# A minibinder at an arginine on a HAD hydrolase-like protein

Let's begin with an arginine. It sits at the end of a helix in our target, a HAD hydrolase-like protein from Asaia, and offers a partner a positive charge, a long hydrocarbon stem and backbone atoms for hydrogen bonding.

The target sequence is: MDKAVALYRRFYEETGRFQTPLFPQFSILLRRLERSPVRIFTATSKPASLALSILKNHGLDECFDTVHGAADDDTGGEKPEMIARIIHQEGLDPARTLMIGDRRFDIFGAHANRLRAIGVLWGYGGKDELTEAGADLLVSSPDDLPLAIDGQLRALSRS

Our starting minibinder, 63 residues long, is: LRKKRYAFRLEIELEGSDETYIYPFAAKDEEDAKRFADGFKEALKKASGGKKYNVYLYFERKL

Every structure you will meet, and every verdict on whether binding rises, falls or holds, comes from computation rather than experiment.

That arginine is the target's Arg35. The binder meets it with backbone hydrogen bonds from Ala26, a salt bridge from Asp32 and the ring of Phe36. Nearby, binder Leu63 rests against target Pro37, while the binder's N-terminus lies along the target's Asp61 to Thr66. Mutations are always in the binder, and each variant is compared with the baseline, the best design so far.

## 1. Strands 2 and 3

p.Phe25Ala + p.Ala26Glu + p.Arg61Leu is predicted to diminish binding sharply. No reliable pose emerges, so we must reason from the old contacts. Binder Ala26 lies against target Arg35, where glutamate may not fit despite its complementary charge. Leucine cannot keep binder Arg61's salt bridge to target Asp2, and alanine removes a ring that grazes target Arg35 and Pro37.

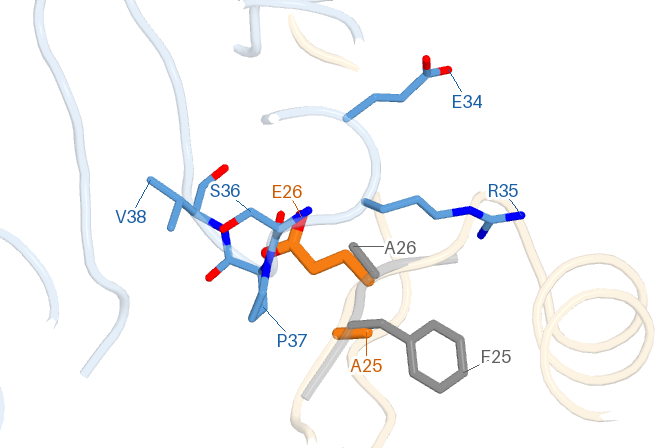
p.Ala26Glu and p.Phe25Ala beside target Arg35 and Pro37, with old side chains gray, new ones orange and target residues blue. Each close-up shows one of several predicted models, with close polar atoms joined by dashes; the text counts only contacts that most of the models share.

## 2. The N-terminus and strand 2

With p.Leu1Ile + p.Pro24Glu, the modelled interaction gets much weaker and its geometry uncertain. Binder Leu1 touches target Thr66 and hydrogen-bonds through its backbone to Asp61; binder Pro24 just brushes target Pro37. Isoleucine's branching or a charge beside that nonpolar ring could be responsible.

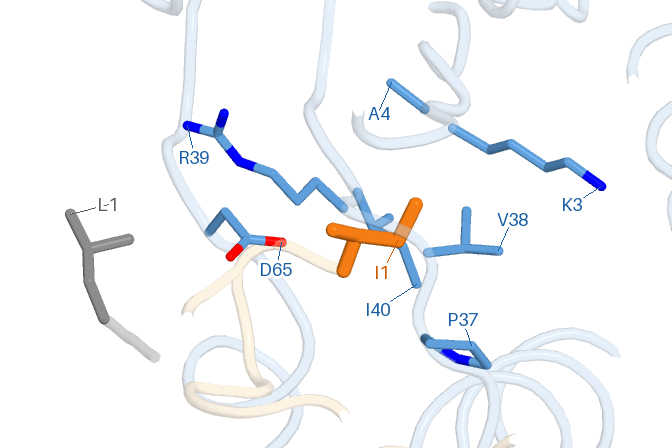
p.Leu1Ile overlaid on the earlier pose, with target Val38, Arg39, Ile40 and Asp65.

## 3. Three glutamates

p.Asp32Glu + p.Lys51Glu + p.Arg61Glu ranks far worse, with no dependable placement. Binder Asp32 pairs with target Arg35, and glutamate keeps that charge but changes its reach. Reversing binder Arg61 would set an acid against target Asp2, plausibly turning attraction into repulsion. Binder Lys51 has no lasting contact to lose.

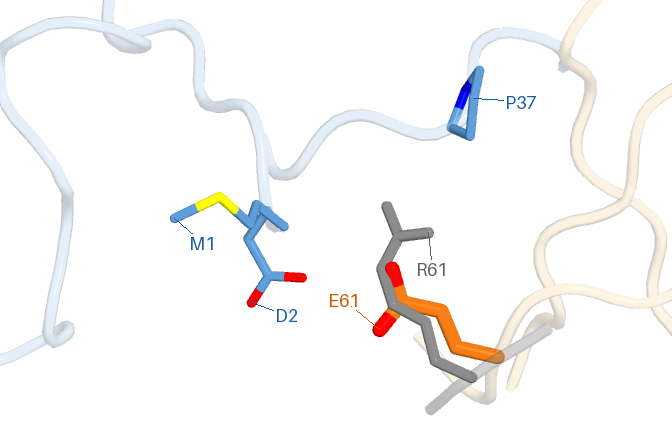
p.Arg61Glu with target Met1, Asp2 and Pro37.

## 4. Two loops and the helix

For p.Leu1Met + p.Glu19Ala + p.Glu31Lys, predicted binding falls steeply, and the docking is unresolved. Only binder Leu1 has steady target contacts, at Asp61 and Thr66, and methionine keeps its nonpolar character. The other mutations make the binder more positive, but the contacts don't explain this result.

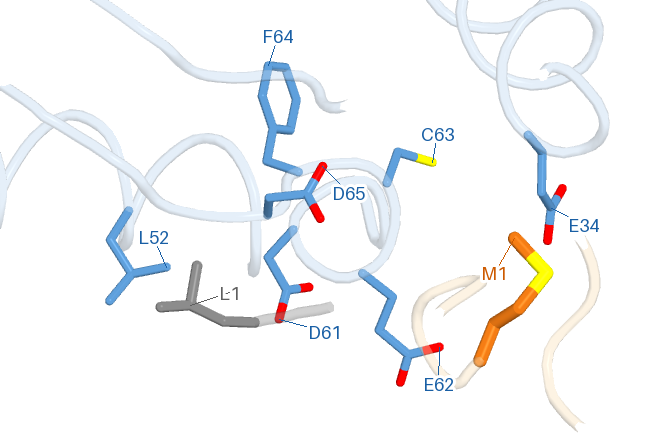
p.Leu1Met overlaid on the earlier pose, with target Asp61 through Asp65.

## 5. All three strands

p.Arg5Phe + p.Ala26Thr + p.Arg61Glu greatly weakens the modelled interaction and leaves no trustworthy pose. Binder Arg5 donates hydrogen bonds to the backbone of target Glu34, Ser36 and Val38, which phenylalanine cannot do. Threonine may also crowd target Arg35, and the salt bridge to target Asp2 is forfeited.

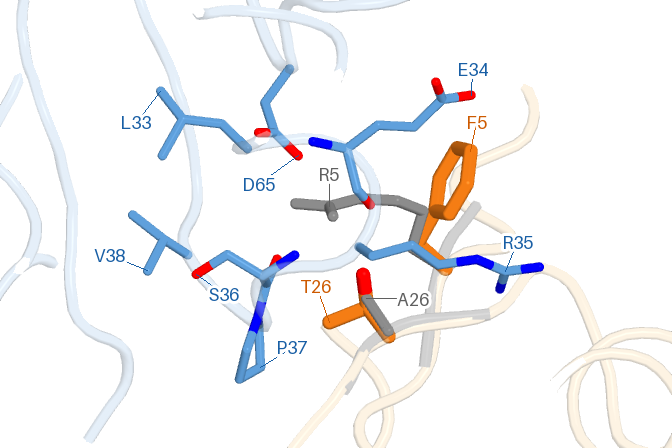
p.Arg5Phe and p.Ala26Thr overlaid on the earlier pose, with target Glu34 through Val38.

## 6. Positions 1 and 27

p.Leu1Asn + p.Ala27Ser ranks much worse, and the binder finds no convincing position. Both mutations add polarity, one where binder Leu1 meets target Thr66, the other where binder Ala27 skims target Arg35. Lost nonpolar contact is a possible cause, though these contacts are modest for so large an effect.

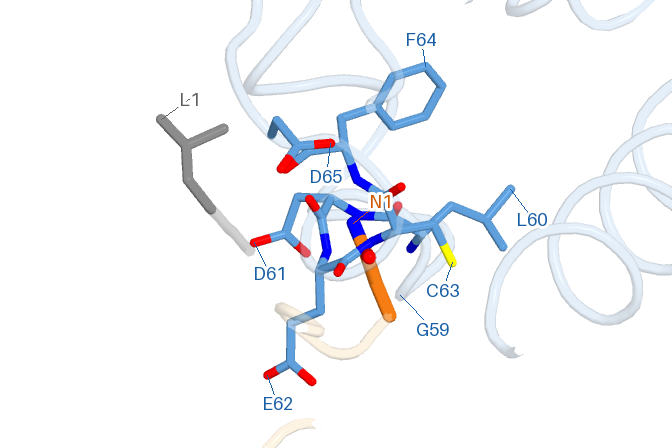
p.Leu1Asn overlaid on the earlier pose, with target Asp61 through Asp65.

## 7. Strand 1 and the C-terminus

p.Ala7Val + p.Leu63Met is predicted to boost binding. Binder Ala7 hardly reaches target Pro37, whereas valine sits against its ring. Methionine keeps Leu63's contact with that proline and extends to target Val38. Binder Leu1 also gains a backbone-to-backbone hydrogen bond with target Asp61. Fuller coverage of a nonpolar patch probably helps, and both mutations enter the baseline.

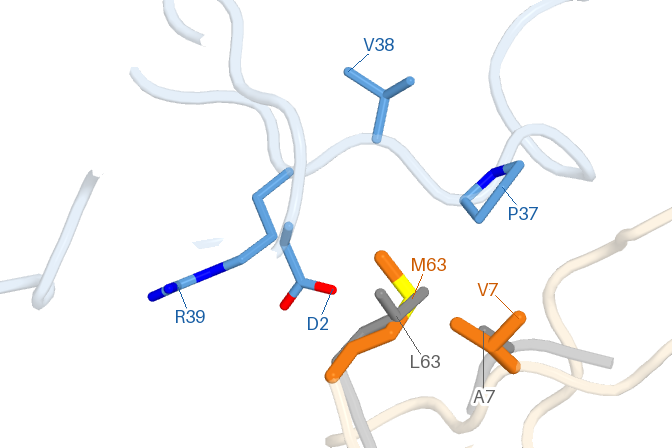
p.Leu63Met and p.Ala7Val with target Pro37, Val38 and Arg39.

## 8. Positions 2, 27 and 32

Under p.Arg2Thr + p.Ala27Val + p.Asp32Ala, the modelled interaction becomes far weaker, with no credible pose. In our baseline, binder Arg2 forms a salt bridge with target Asp65 and hydrogen-bonds to the backbone of Val38 and Cys63. Threonine lacks both its charge and its reach. Around target Arg35, alanine removes binder Asp32's salt bridge and valine adds bulk.

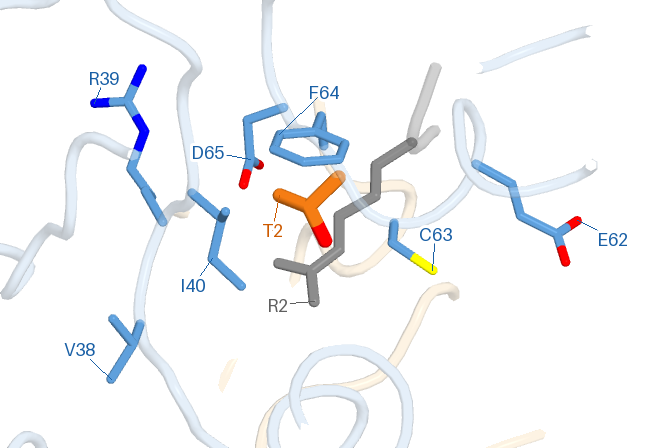
p.Arg2Thr overlaid on the earlier pose, with target Val38, Ile40, Cys63, Phe64 and Asp65.

## 9. Position 2 and strand 2

p.Arg2Ile + p.Phe25Met + p.Ala26Ile is expected to diminish binding severely. The complex has no well-defined arrangement. Isoleucine cannot reproduce binder Arg2's pairing with target Asp65, and at position 26 it may obstruct the backbone's approach to target Arg35. Binder Phe25 has only glancing target contacts to lose.

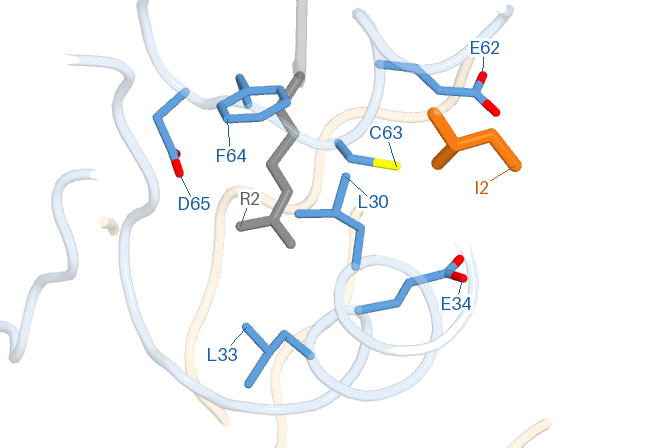
p.Arg2Ile overlaid on the earlier pose, with target Cys63, Phe64 and Asp65.

## 10. Positions 1, 5 and 26

p.Leu1Met + p.Arg5Ile + p.Ala26Leu ranks far below the baseline, its pose undetermined. Binder Leu1 now touches target Phe64 as well as Asp61 and Thr66. The likelier trouble lies elsewhere: isoleucine gives up binder Arg5's hydrogen bonds to the target backbone, and leucine needs more room than alanine beside target Arg35.

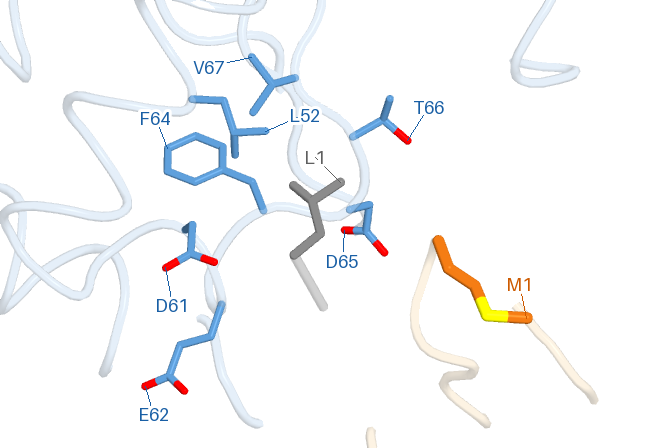
p.Leu1Met overlaid on the earlier pose, with target Asp61, Phe64 and Thr66.

## 11. Positions 4, 36 and 49

With p.Lys4Phe + p.Phe36Leu + p.Gly49Lys, the modelled interaction gets much stronger. Binder Lys4 has no stable contact, but phenylalanine settles against target Glu34 and Arg35, presumably covering their hydrocarbon stems. Binder Leu36 keeps the contact with target Arg35, and position 49 stays unengaged.

The binder's N-terminus rearranges too. Its Arg2 gains hydrogen bonds to the backbone of target Glu34 and Ser36, and its Lys3 pairs backbones with target Glu62, while its Leu1 loses its hold on target Asp61 and Phe64. Phe4 is a tempting explanation, but we cannot separate the three mutations. All are carried forward.

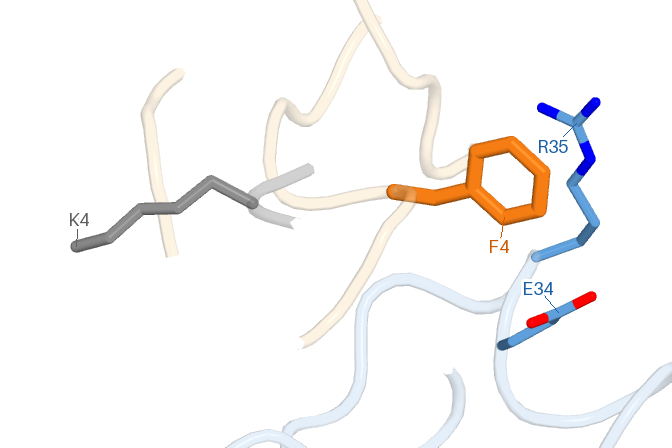
p.Lys4Phe with target Glu34 and Arg35, the old binder overlaid on the new pose.

## 12. Positions 4, 26 and 61

p.Phe4Tyr + p.Ala26Val + p.Arg61Glu brings a large drop in predicted binding, and no pose we can trust. Tyrosine keeps the ring that lies against target Glu34 and Arg35 but adds a hydroxyl. Valine may crowd that same arginine, and glutamate again puts a like charge near target Asp2.

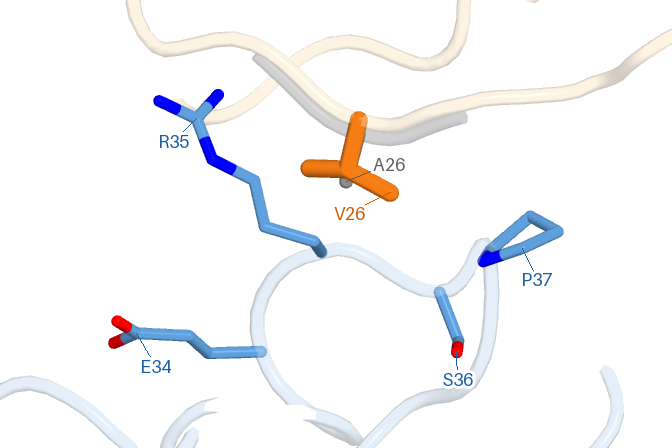
p.Ala26Val overlaid on the earlier pose, with target Glu34 through Pro37.

## 13. The N-terminal loop

p.Leu1Asn + p.Phe4Glu ranks far worse, with the binder's placement in doubt. Binder Leu1 now only grazes the target, so suspicion falls on position 4. Glutamate there removes the aromatic surface and could be repelled by target Glu34.

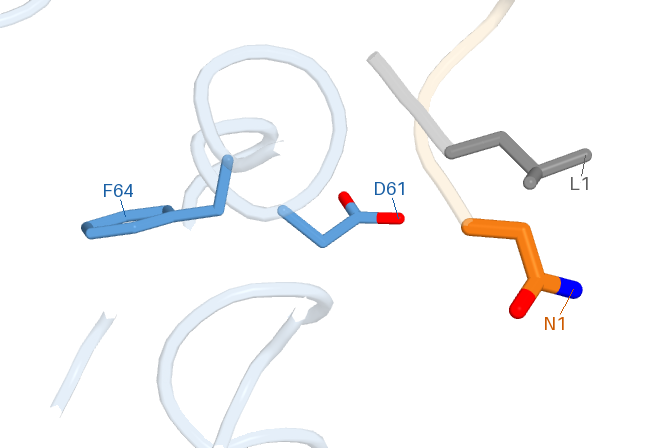
p.Leu1Asn overlaid on the earlier pose, with target Asp61 and Phe64.

## 14. Either side of position 26

p.Phe25Trp + p.Ala27Ser is predicted to diminish binding heavily. No clear pose survives. Both original binder residues touch target Arg35 only lightly, and Phe25 also brushes Pro37, so direct contacts explain little. Perhaps the mutations disturb the strand that presents binder Ala26.

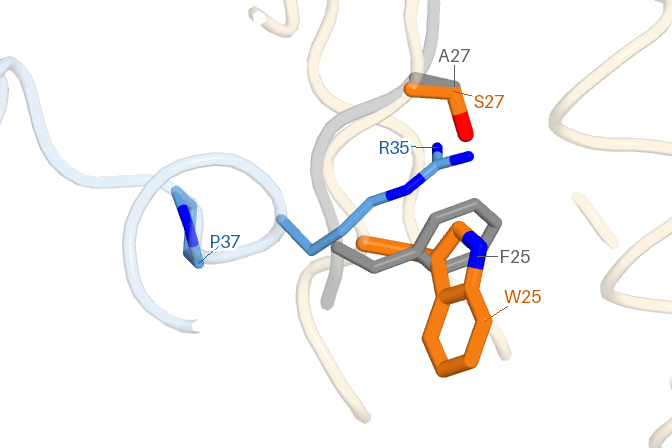
p.Phe25Trp and p.Ala27Ser overlaid on the earlier pose, with target Arg35 and Pro37.

## 15. Position 1 and strand 2

For p.Leu1Lys + p.Phe25Asp + p.Ala26Thr, the modelled interaction is much weaker and the docking unreliable. Lysine replaces a residue with little target contact. Aspartate at position 25 may unsettle the binder's strand, and threonine could hinder its backbone hydrogen bonds to target Arg35.

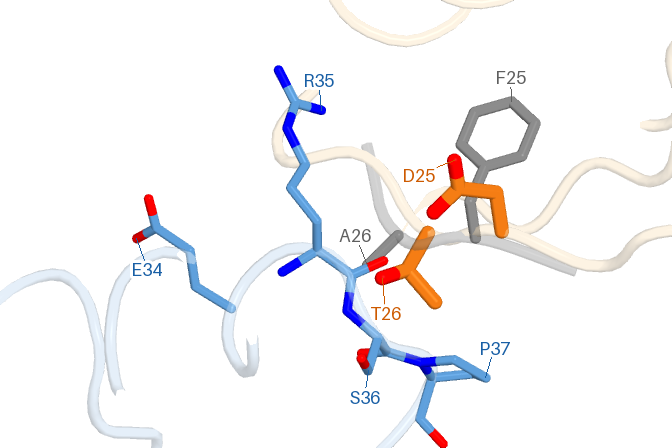
p.Ala26Thr and p.Phe25Asp overlaid on the earlier pose, with target Glu34 through Pro37.

## 16. Positions 1, 35 and 59

p.Leu1Met + p.Arg35Glu + p.Phe59Tyr ranks better. Methionine skims target Asp61, Glu62 and Phe64 just as leucine does. The binder's own position 35, in its helix, and position 59, in strand 3, make no steady target contact before or after. The contacts therefore don't explain the gain. We keep all three mutations.

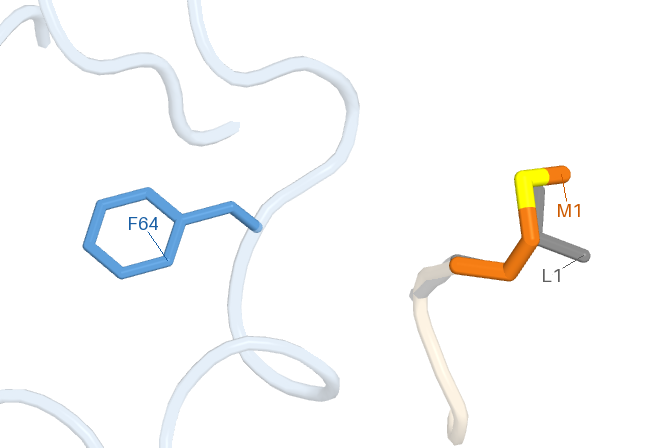
p.Leu1Met with target Phe64.

## The resulting design

Variant 16 is our best overall, combining its own mutations with those of variants 7 and 11. It ranks far better than the starting design, and its interface is predicted with confidence.

Its sequence is: MRKFRYVFRLEIELEGSDETYIYPFAAKDEEDAKELADGFKEALKKASKGKKYNVYLYYERKM

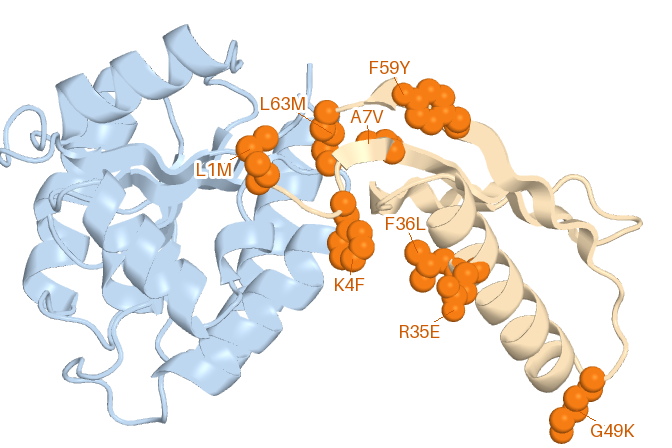
The final complex, with the target pale blue, the binder pale orange and side chains that differ from the start as orange spheres.

## What this target wants from a binder

Remember that these mutations all come in groups, so single-position preferences are inferences.

The predictions favor surrounding target Arg35. The binder does that with a small Ala26 whose backbone can hydrogen-bond, an acidic Asp32 for the salt bridge, and nonpolar Phe4 and Leu36 alongside. At target Pro37 and Val38, they favor nonpolar cover, supplied by binder Val7, Pro24 and Met63.

They also favor arginines at binder positions 2 and 61, paired with target Asp65 and Asp2 respectively. Binder Arg2 additionally hydrogen-bonds to the backbone of target Glu34, Ser36 and Val38, a job that Arg5 does at the start, and the backbones of binder Arg2 and Lys3 pair with target Phe64 and Glu62.

What the predictions suggest avoiding is anything larger than alanine at binder position 26, an acid facing target Asp2 or Glu34, and the loss of those arginines or of Asp32. Be cautious, too, with binder Phe25 and Ala27: their target contacts are slight, yet every variant that alters either ranks far worse.